# Shaping a minibinder for a bacterial DUF1971 protein

The target is a bacterial DUF1971 domain-containing protein, and the sequence here may be just one domain of it. Its binding site consists mostly of loops, with some strand and helix, and mixes nonpolar and charged side chains.

Target sequence: MDRHDRPQPYASSPVFDQHNLPDALRREHRTKPGVWGVVRALDGHIRLCFSDGSPDQHVAPGAPGLLLPDQPHWVYPSEAFRMQVDFYDIAPDMKTISADIAS

The binder has 71 residues and meets this site mainly through three strands and a helix.

Starting sequence: QDEYYDEEREYSAYFIPAKSPEELVREAEEIKRYLERKARERGKKLRLKIEIWRTDNLYFLFADYYFEDLQ

Here is the predicted structure of the unmutated complex.
Amino acid sequence: MDRHDRPQPYASSPVFDQHNLPDALRREHRTKPGVWGVVRALDGHIRLCFSDGSPDQHVAPGAPGLLLPDQPHWVYPSEAFRMQVDFYDIAPDMKTISADIAS
Amino acid sequence: QDEYYDEEREYSAYFIPAKSPEELVREAEEIKRYLERKARERGKKLRLKIEIWRTDNLYFLFADYYFEDLQ
């Protein structure tokens, strides 16, 4: 796959850590319809929890998480962590994203 | 901030980026309209609170909501 043709995020959150993570993200929330989220751990780890019956995702450096449009979720991070969310208006290519993080 | 939790209420929120103040207003209006439609489809009343965060060159809208029975 040519890197120039792959889906790109249209926005990214700030880097969140144990000091600045808004409490609202620890409660159920979602991306709007038509928007995916990719959760990257820059340090530590984050458990993504879902209220729609989807299994937990364990996000760590090199192991990003995926949020589907309008999917209800919350984050349960490790005591020390750094994370960032990338927003996509088309389906992200998780295999390419995982490979890029590992490099 | 309303800290009350009622287990009969379905609480959730939307976390939405916006690139400008103008886009932020449009996103808030769109999500409110969408949620009003969802409430009507369920025969419920929308309760909505919007919070806005500003970062370096982006805004983030947090639209906290629940659906309440019509009485």

All structures and binding outcomes here are computed predictions, not measurements. Each candidate adds mutations to the current lead, the best binder so far, and is compared with it.

## 1. Y5F and T55V

What happens when the binder takes Y5F in a loop and T55V in its second strand? Computed binding goes up, and this candidate becomes the current lead.

Position 5 has no lasting contact with the target before or after. V55 rests on target P14, as threonine did. Trading a hydroxyl for a methyl may suit that nonpolar ring, although neither mutation can be credited separately.

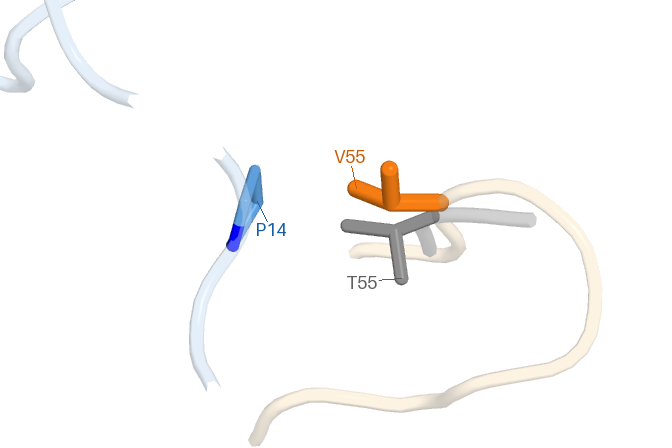
T55V beside target P14, with the old side chain gray, the new one orange and the target blue. These views use one predicted model apiece and draw its polar contacts as dashes; the text goes by what most predictions agree on, which may be fewer bonds.

## 2. P17D

How does P17D, in the binder's first strand, fare? It brings a large predicted loss.

The proline lies against target Y10, A11 and F87, whereas the aspartate variant cannot be placed reliably. A likely reason is the cost of pulling a charge out of water onto a nonpolar patch.

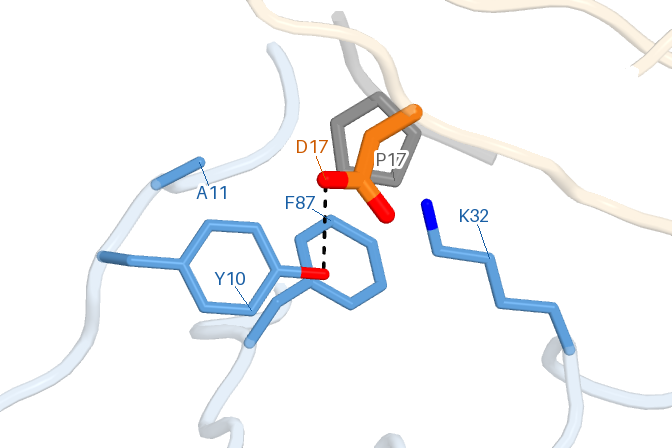
P17D with target Y10, A11, K32 and F87.

## 3. E27A

What does E27A do in the binder's helix? Predicted affinity decreases sharply.

Glutamate lies along target K32 and forms a salt bridge with it. Alanine, short and uncharged, makes no steady contact, and binder S12 also loses its hydrogen bond to target E28. The charge pair appears to matter.

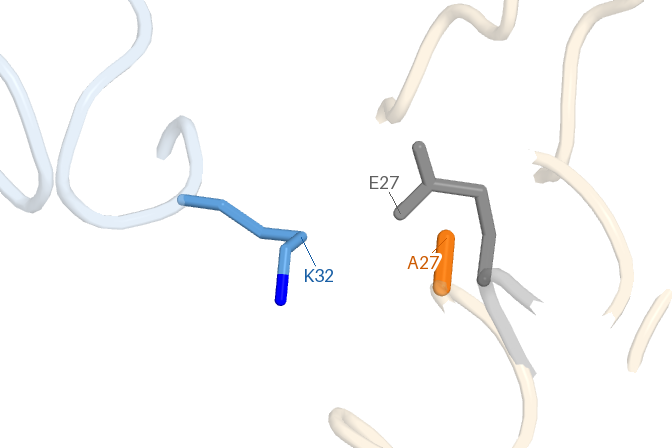
E27A near target K32.

## 4. Y14H and V55W

Suppose Y14H in the first strand comes with V55W in the second: what follows? The pair is predicted to destabilize the complex greatly.

In the current lead, binder Y14 touches target R30, T31, K32 and D70, hydrogen-bonding to the last, while V55 meets target P14. The candidate has no dependable bound position. Histidine's shorter reach, tryptophan's bulk or both could be responsible.

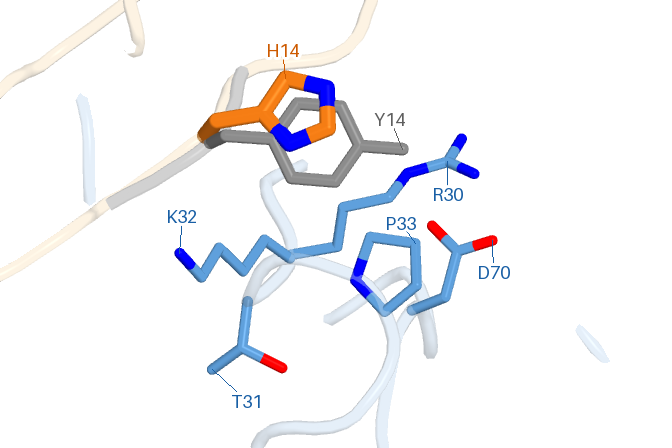
Y14H among target R30, T31, K32, P33 and D70.

## 5. P17I

What if P17I puts a branched hydrocarbon in the first strand? Computed binding goes down.

Isoleucine keeps proline's contact with target F87 but not with Y10 or A11. Binder S12 and Y34 lose hydrogen bonds to target E28 and D70, respectively, although binder D64 gains a salt bridge to target R27. Proline's compact shape seems to count as well as its nonpolar character.

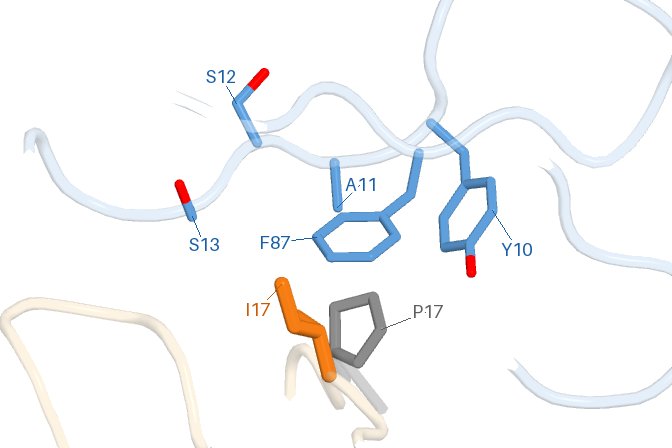
P17I with target Y10, A11, S12, S13 and F87.

## 6. E27W

How does the helix take E27W? The result is a steep predicted loss.

Tryptophan still leans on target K32 but cannot form the salt bridge. Binder Y14 also stops packing against target D70, and new contacts, including a salt bridge from binder K19 to target D89, do not compensate. Merely touching the target lysine is apparently insufficient.

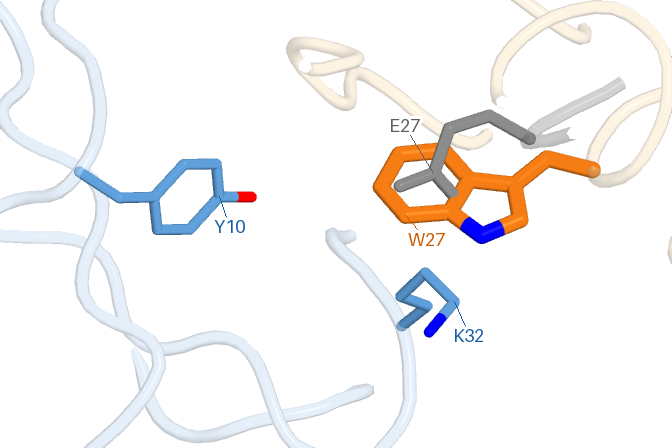
E27W with target Y10 and K32.

## 7. Y14F and Y65R

What comes of combining Y14F with Y65R in the third strand? Predicted affinity decreases substantially.

Lacking the hydroxyl, F14 keeps target R30 and K32 but loses T31 and D70, hydrogen bond included. Binder Y65 only grazed target R30, and arginine now sets a like charge beside it. Either change could explain the loss, which comes despite a new salt bridge between binder R9 and target E28.

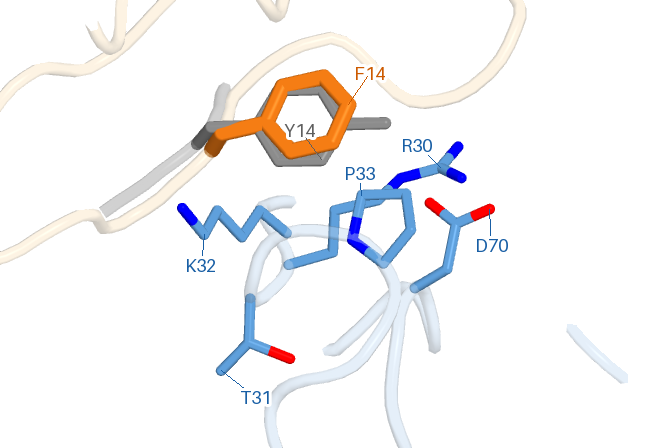
Y14F beside target R30, T31, K32, P33 and D70.

## 8. P17W and V55M

What do the larger side chains of P17W and V55M bring? Computed binding goes far down.

W17 touches target A11 alone, giving up Y10 and F87. M55 leaves target P14 for F16 and N20, and binder F15 loses contact with target F87. The added bulk may unseat the strands, though each mutation's share is unknown.

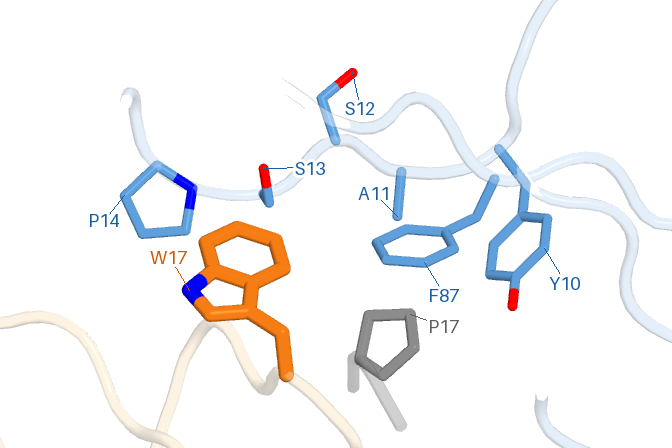
P17W with target residues including Y10, A11 and F87.

## 9. A13Y and Y34M

Where does A13Y in the first strand, paired with Y34M in the helix, take the design? It produces a large predicted loss.

Binder A13 sits against target H29 and shares a backbone hydrogen bond with target R30. Binder Y34 touches target P33 and hydrogen-bonds to D70. No trustworthy arrangement emerges for the candidate, perhaps because tyrosine crowds the paired backbones or because methionine lacks the ring and hydroxyl.

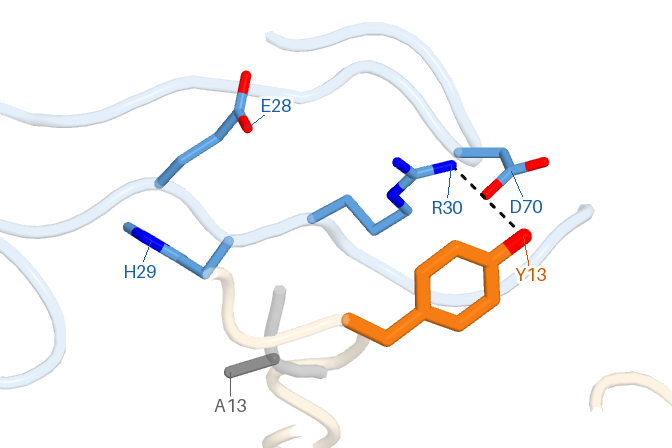
A13Y with target E28, H29, R30 and D70.

## 10. E27I

What is the effect of E27I in the helix? It is predicted to destabilize the complex severely.

Isoleucine has no charge to pair with target K32, and the model cannot settle on a placement for the binder. Along with alanine and tryptophan, this points to a need for glutamate's charge.

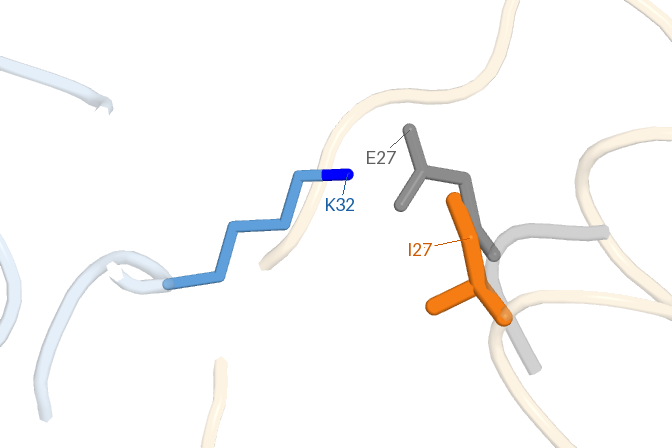
E27I next to target K32.

## 11. Y14E and E27K

What if Y14E adds an acid to the first strand while E27K puts a base in the helix? Predicted affinity drops a long way.

The bound arrangement is uncertain, so only the old contacts offer clues. The candidate removes the ring that lay along target R30 to K32, and it risks repulsion between binder E14 and target D70 and between binder K27 and target K32.

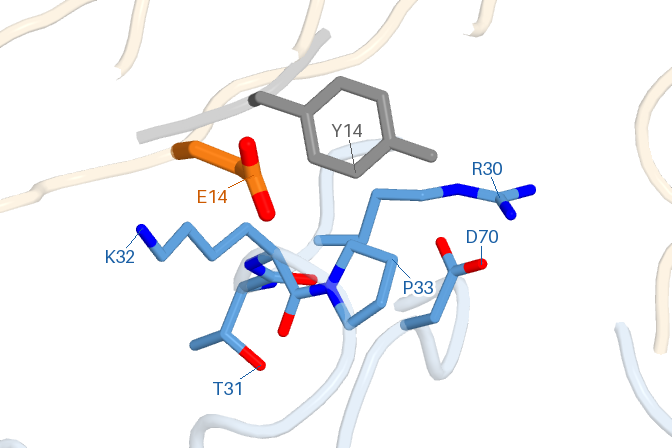
Y14E, with the variant laid onto the earlier design's pose, near target R30, T31, K32, P33 and D70.

## 12. A13S

How does A13S in the first strand turn out? It gives a predicted gain and is carried forward.

Serine keeps alanine's contact with target H29 and the backbone hydrogen bond to R30. Elsewhere, binder L58 reaches target P14, and binder F60 trades target S13 for F16 and P22. This nonpolar packing may help, but the serine's own contacts do not explain the gain.

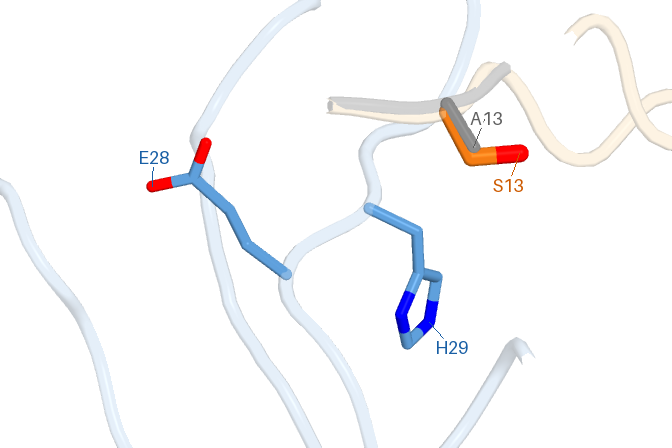
A13S beside target E28 and H29.

## 13. K49R and L58K

What follows from K49R in the second strand and L58K in the third? Predicted affinity increases, and both join the current lead.

Position 49 has no persistent target contact either way. K58 keeps leucine's contact with target P14 and adds target S13, plausibly through its long hydrocarbon stem. Binder Y11 gains a hydrogen bond to target R27 and binder F15 meets target H29, while binder S12 loses its bond to target R30. The credit cannot be divided.

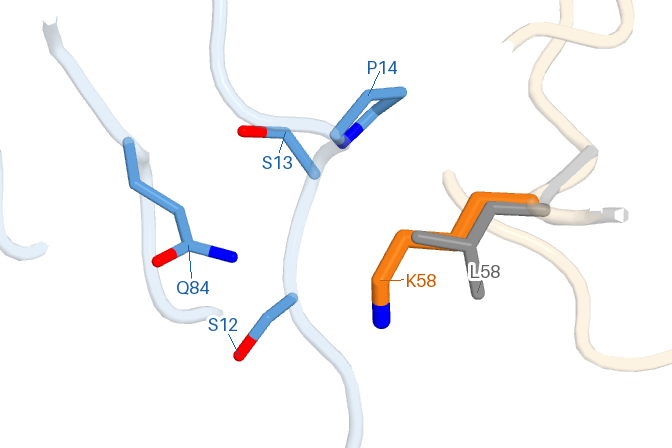
L58K with target S12, S13, P14 and Q84.

## 14. Y14H and K58I

How does Y14H behave alongside K58I? Computed binding is about the same, so the current lead stays.

H14 touches target R30 and hydrogen-bonds to the backbone of T31, replacing tyrosine's wider contacts and its bond to D70. I58 meets target S13 and P14, as lysine did. Histidine seems tolerable in this setting, which casts suspicion on V55W in candidate 4, though the surrounding sequence differs.

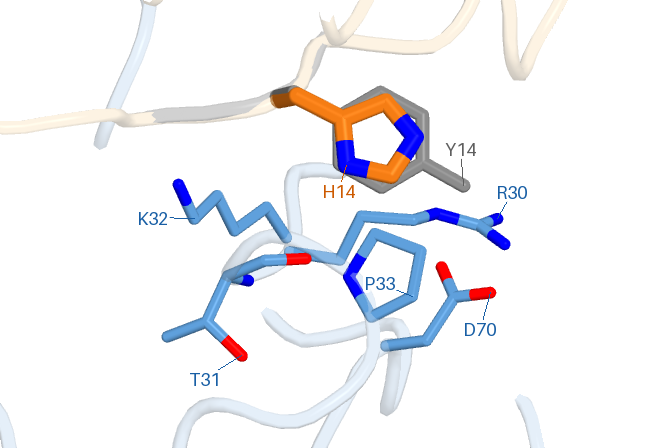
Y14H with target R30, T31, K32, P33 and D70.

## 15. Y65H and E68A

What do Y65H and E68A do in the third strand? Predicted affinity hardly moves, and neither is kept.

Binder Y65 only brushed target R30, and histidine makes no steady contact. Position 68 stays off the interface. Binder Y14 slips away from target P33, but the mutated positions look peripheral.

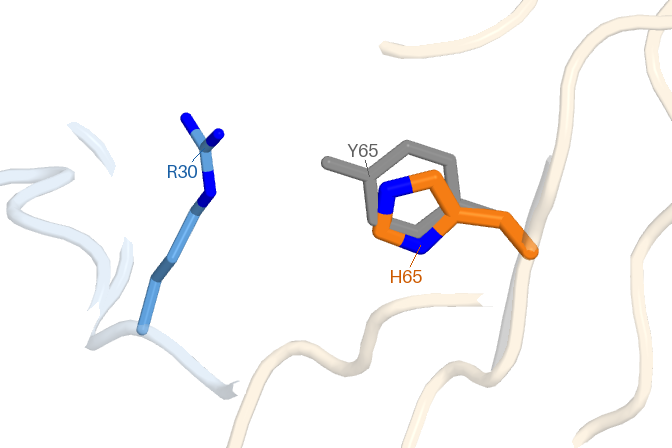
Y65H near target R30.

## 16. S13A

What happens if S13A restores the binder's original alanine? Computed binding holds roughly level, and serine remains in the current lead.

Alanine retains target H29 and the backbone bond to R30, losing the backbone bond that serine now makes with target E28. Serine's earlier advantage may depend on context, since either small residue serves here.

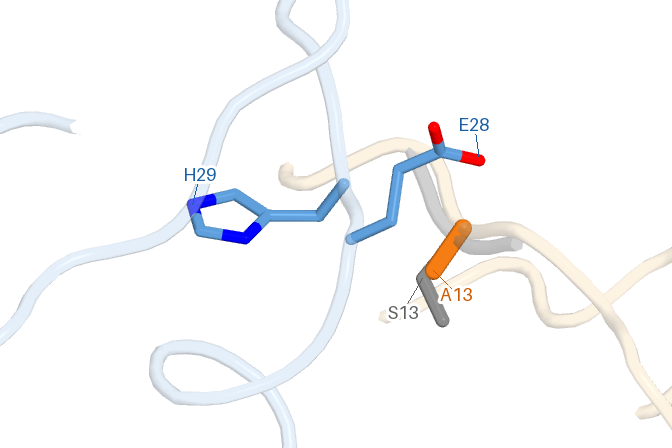
S13A beside target E28 and H29.

## 17. Y14T

How does the first strand respond to Y14T? There is a large predicted loss.

Tyrosine spans target R30 to P33 and bonds to D70, whereas threonine makes no lasting contact. Binder Y11, S12 and F15 also lose their links to target R27, E28 and H29, respectively. A hydroxyl on so short a side chain probably cannot replace the ring's reach.

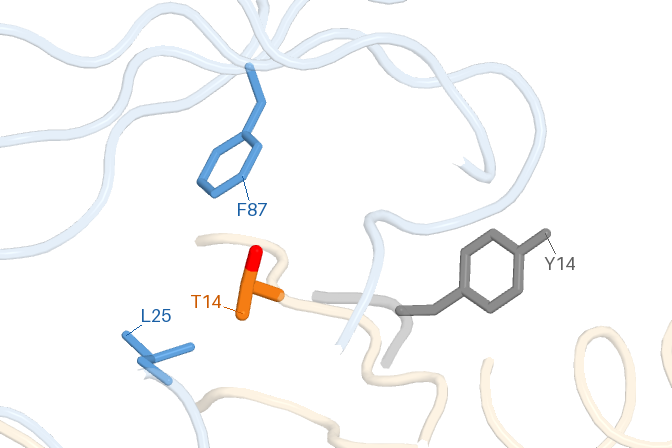
Y14T, with the old binder laid onto the new pose, and target L25 and F87.

## 18. S13A and F60E

What results when S13A accompanies F60E in the third strand? Computed binding goes down steeply.

A13 keeps its contacts with target H29 and R30. Binder F60 covered target P14, F16 and P22, while glutamate touches target S13 and P14. Because S13A alone changed little, F60E is the likely cause, presumably by replacing a ring with a charge on a nonpolar surface.

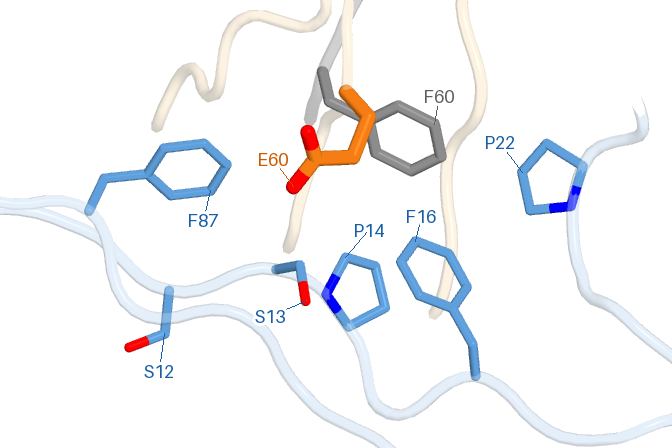
F60E with target residues including S13, P14, F16 and P22.

## What the target asks of a binder

The best design is candidate 13, which carries Y5F, A13S, K49R, T55V and L58K. Its predicted binding is far better than that of the starting design, and its interface is modelled with confidence.

Final sequence: QDEYFDEEREYSSYFIPAKSPEELVREAEEIKRYLERKARERGKKLRLRIEIWRVDNKYFLFADYYFEDLQ

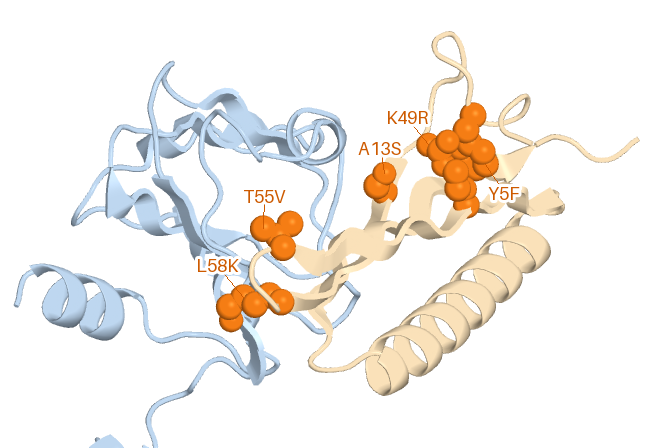
The final complex, with the target pale blue, the binder pale orange and side chains that differ from the start as orange spheres.

The predictions favor a first strand whose backbone pairs with target E28 and R30, with a small serine or alanine at binder position 13. Position 14 seems to want a ring that can hydrogen-bond: tyrosine, or histidine in one setting. Binder F15 supplies an aromatic ring against target F16, L25, H29 and F87, and proline is preferred at 17, beside target A11 and F87.

In the helix, they favor glutamate at 27 to pair with target K32, which binder E30 also engages in the final model. On the other strands, they favor hydrocarbon surface from binder W53, V55, F60 and F62 over the patch formed by target P14, F16, P22, A24 and L25. Binder positions 58, 65 and 68 appear to allow some variety.

The predictions argue against removing the acid at 27, placing acids at 17 or 60, or shrinking 14 to threonine. With less certainty, because these mutations came in pairs, they also disfavor bulky residues at 13, 17 or 55 and a positive charge beside target R30.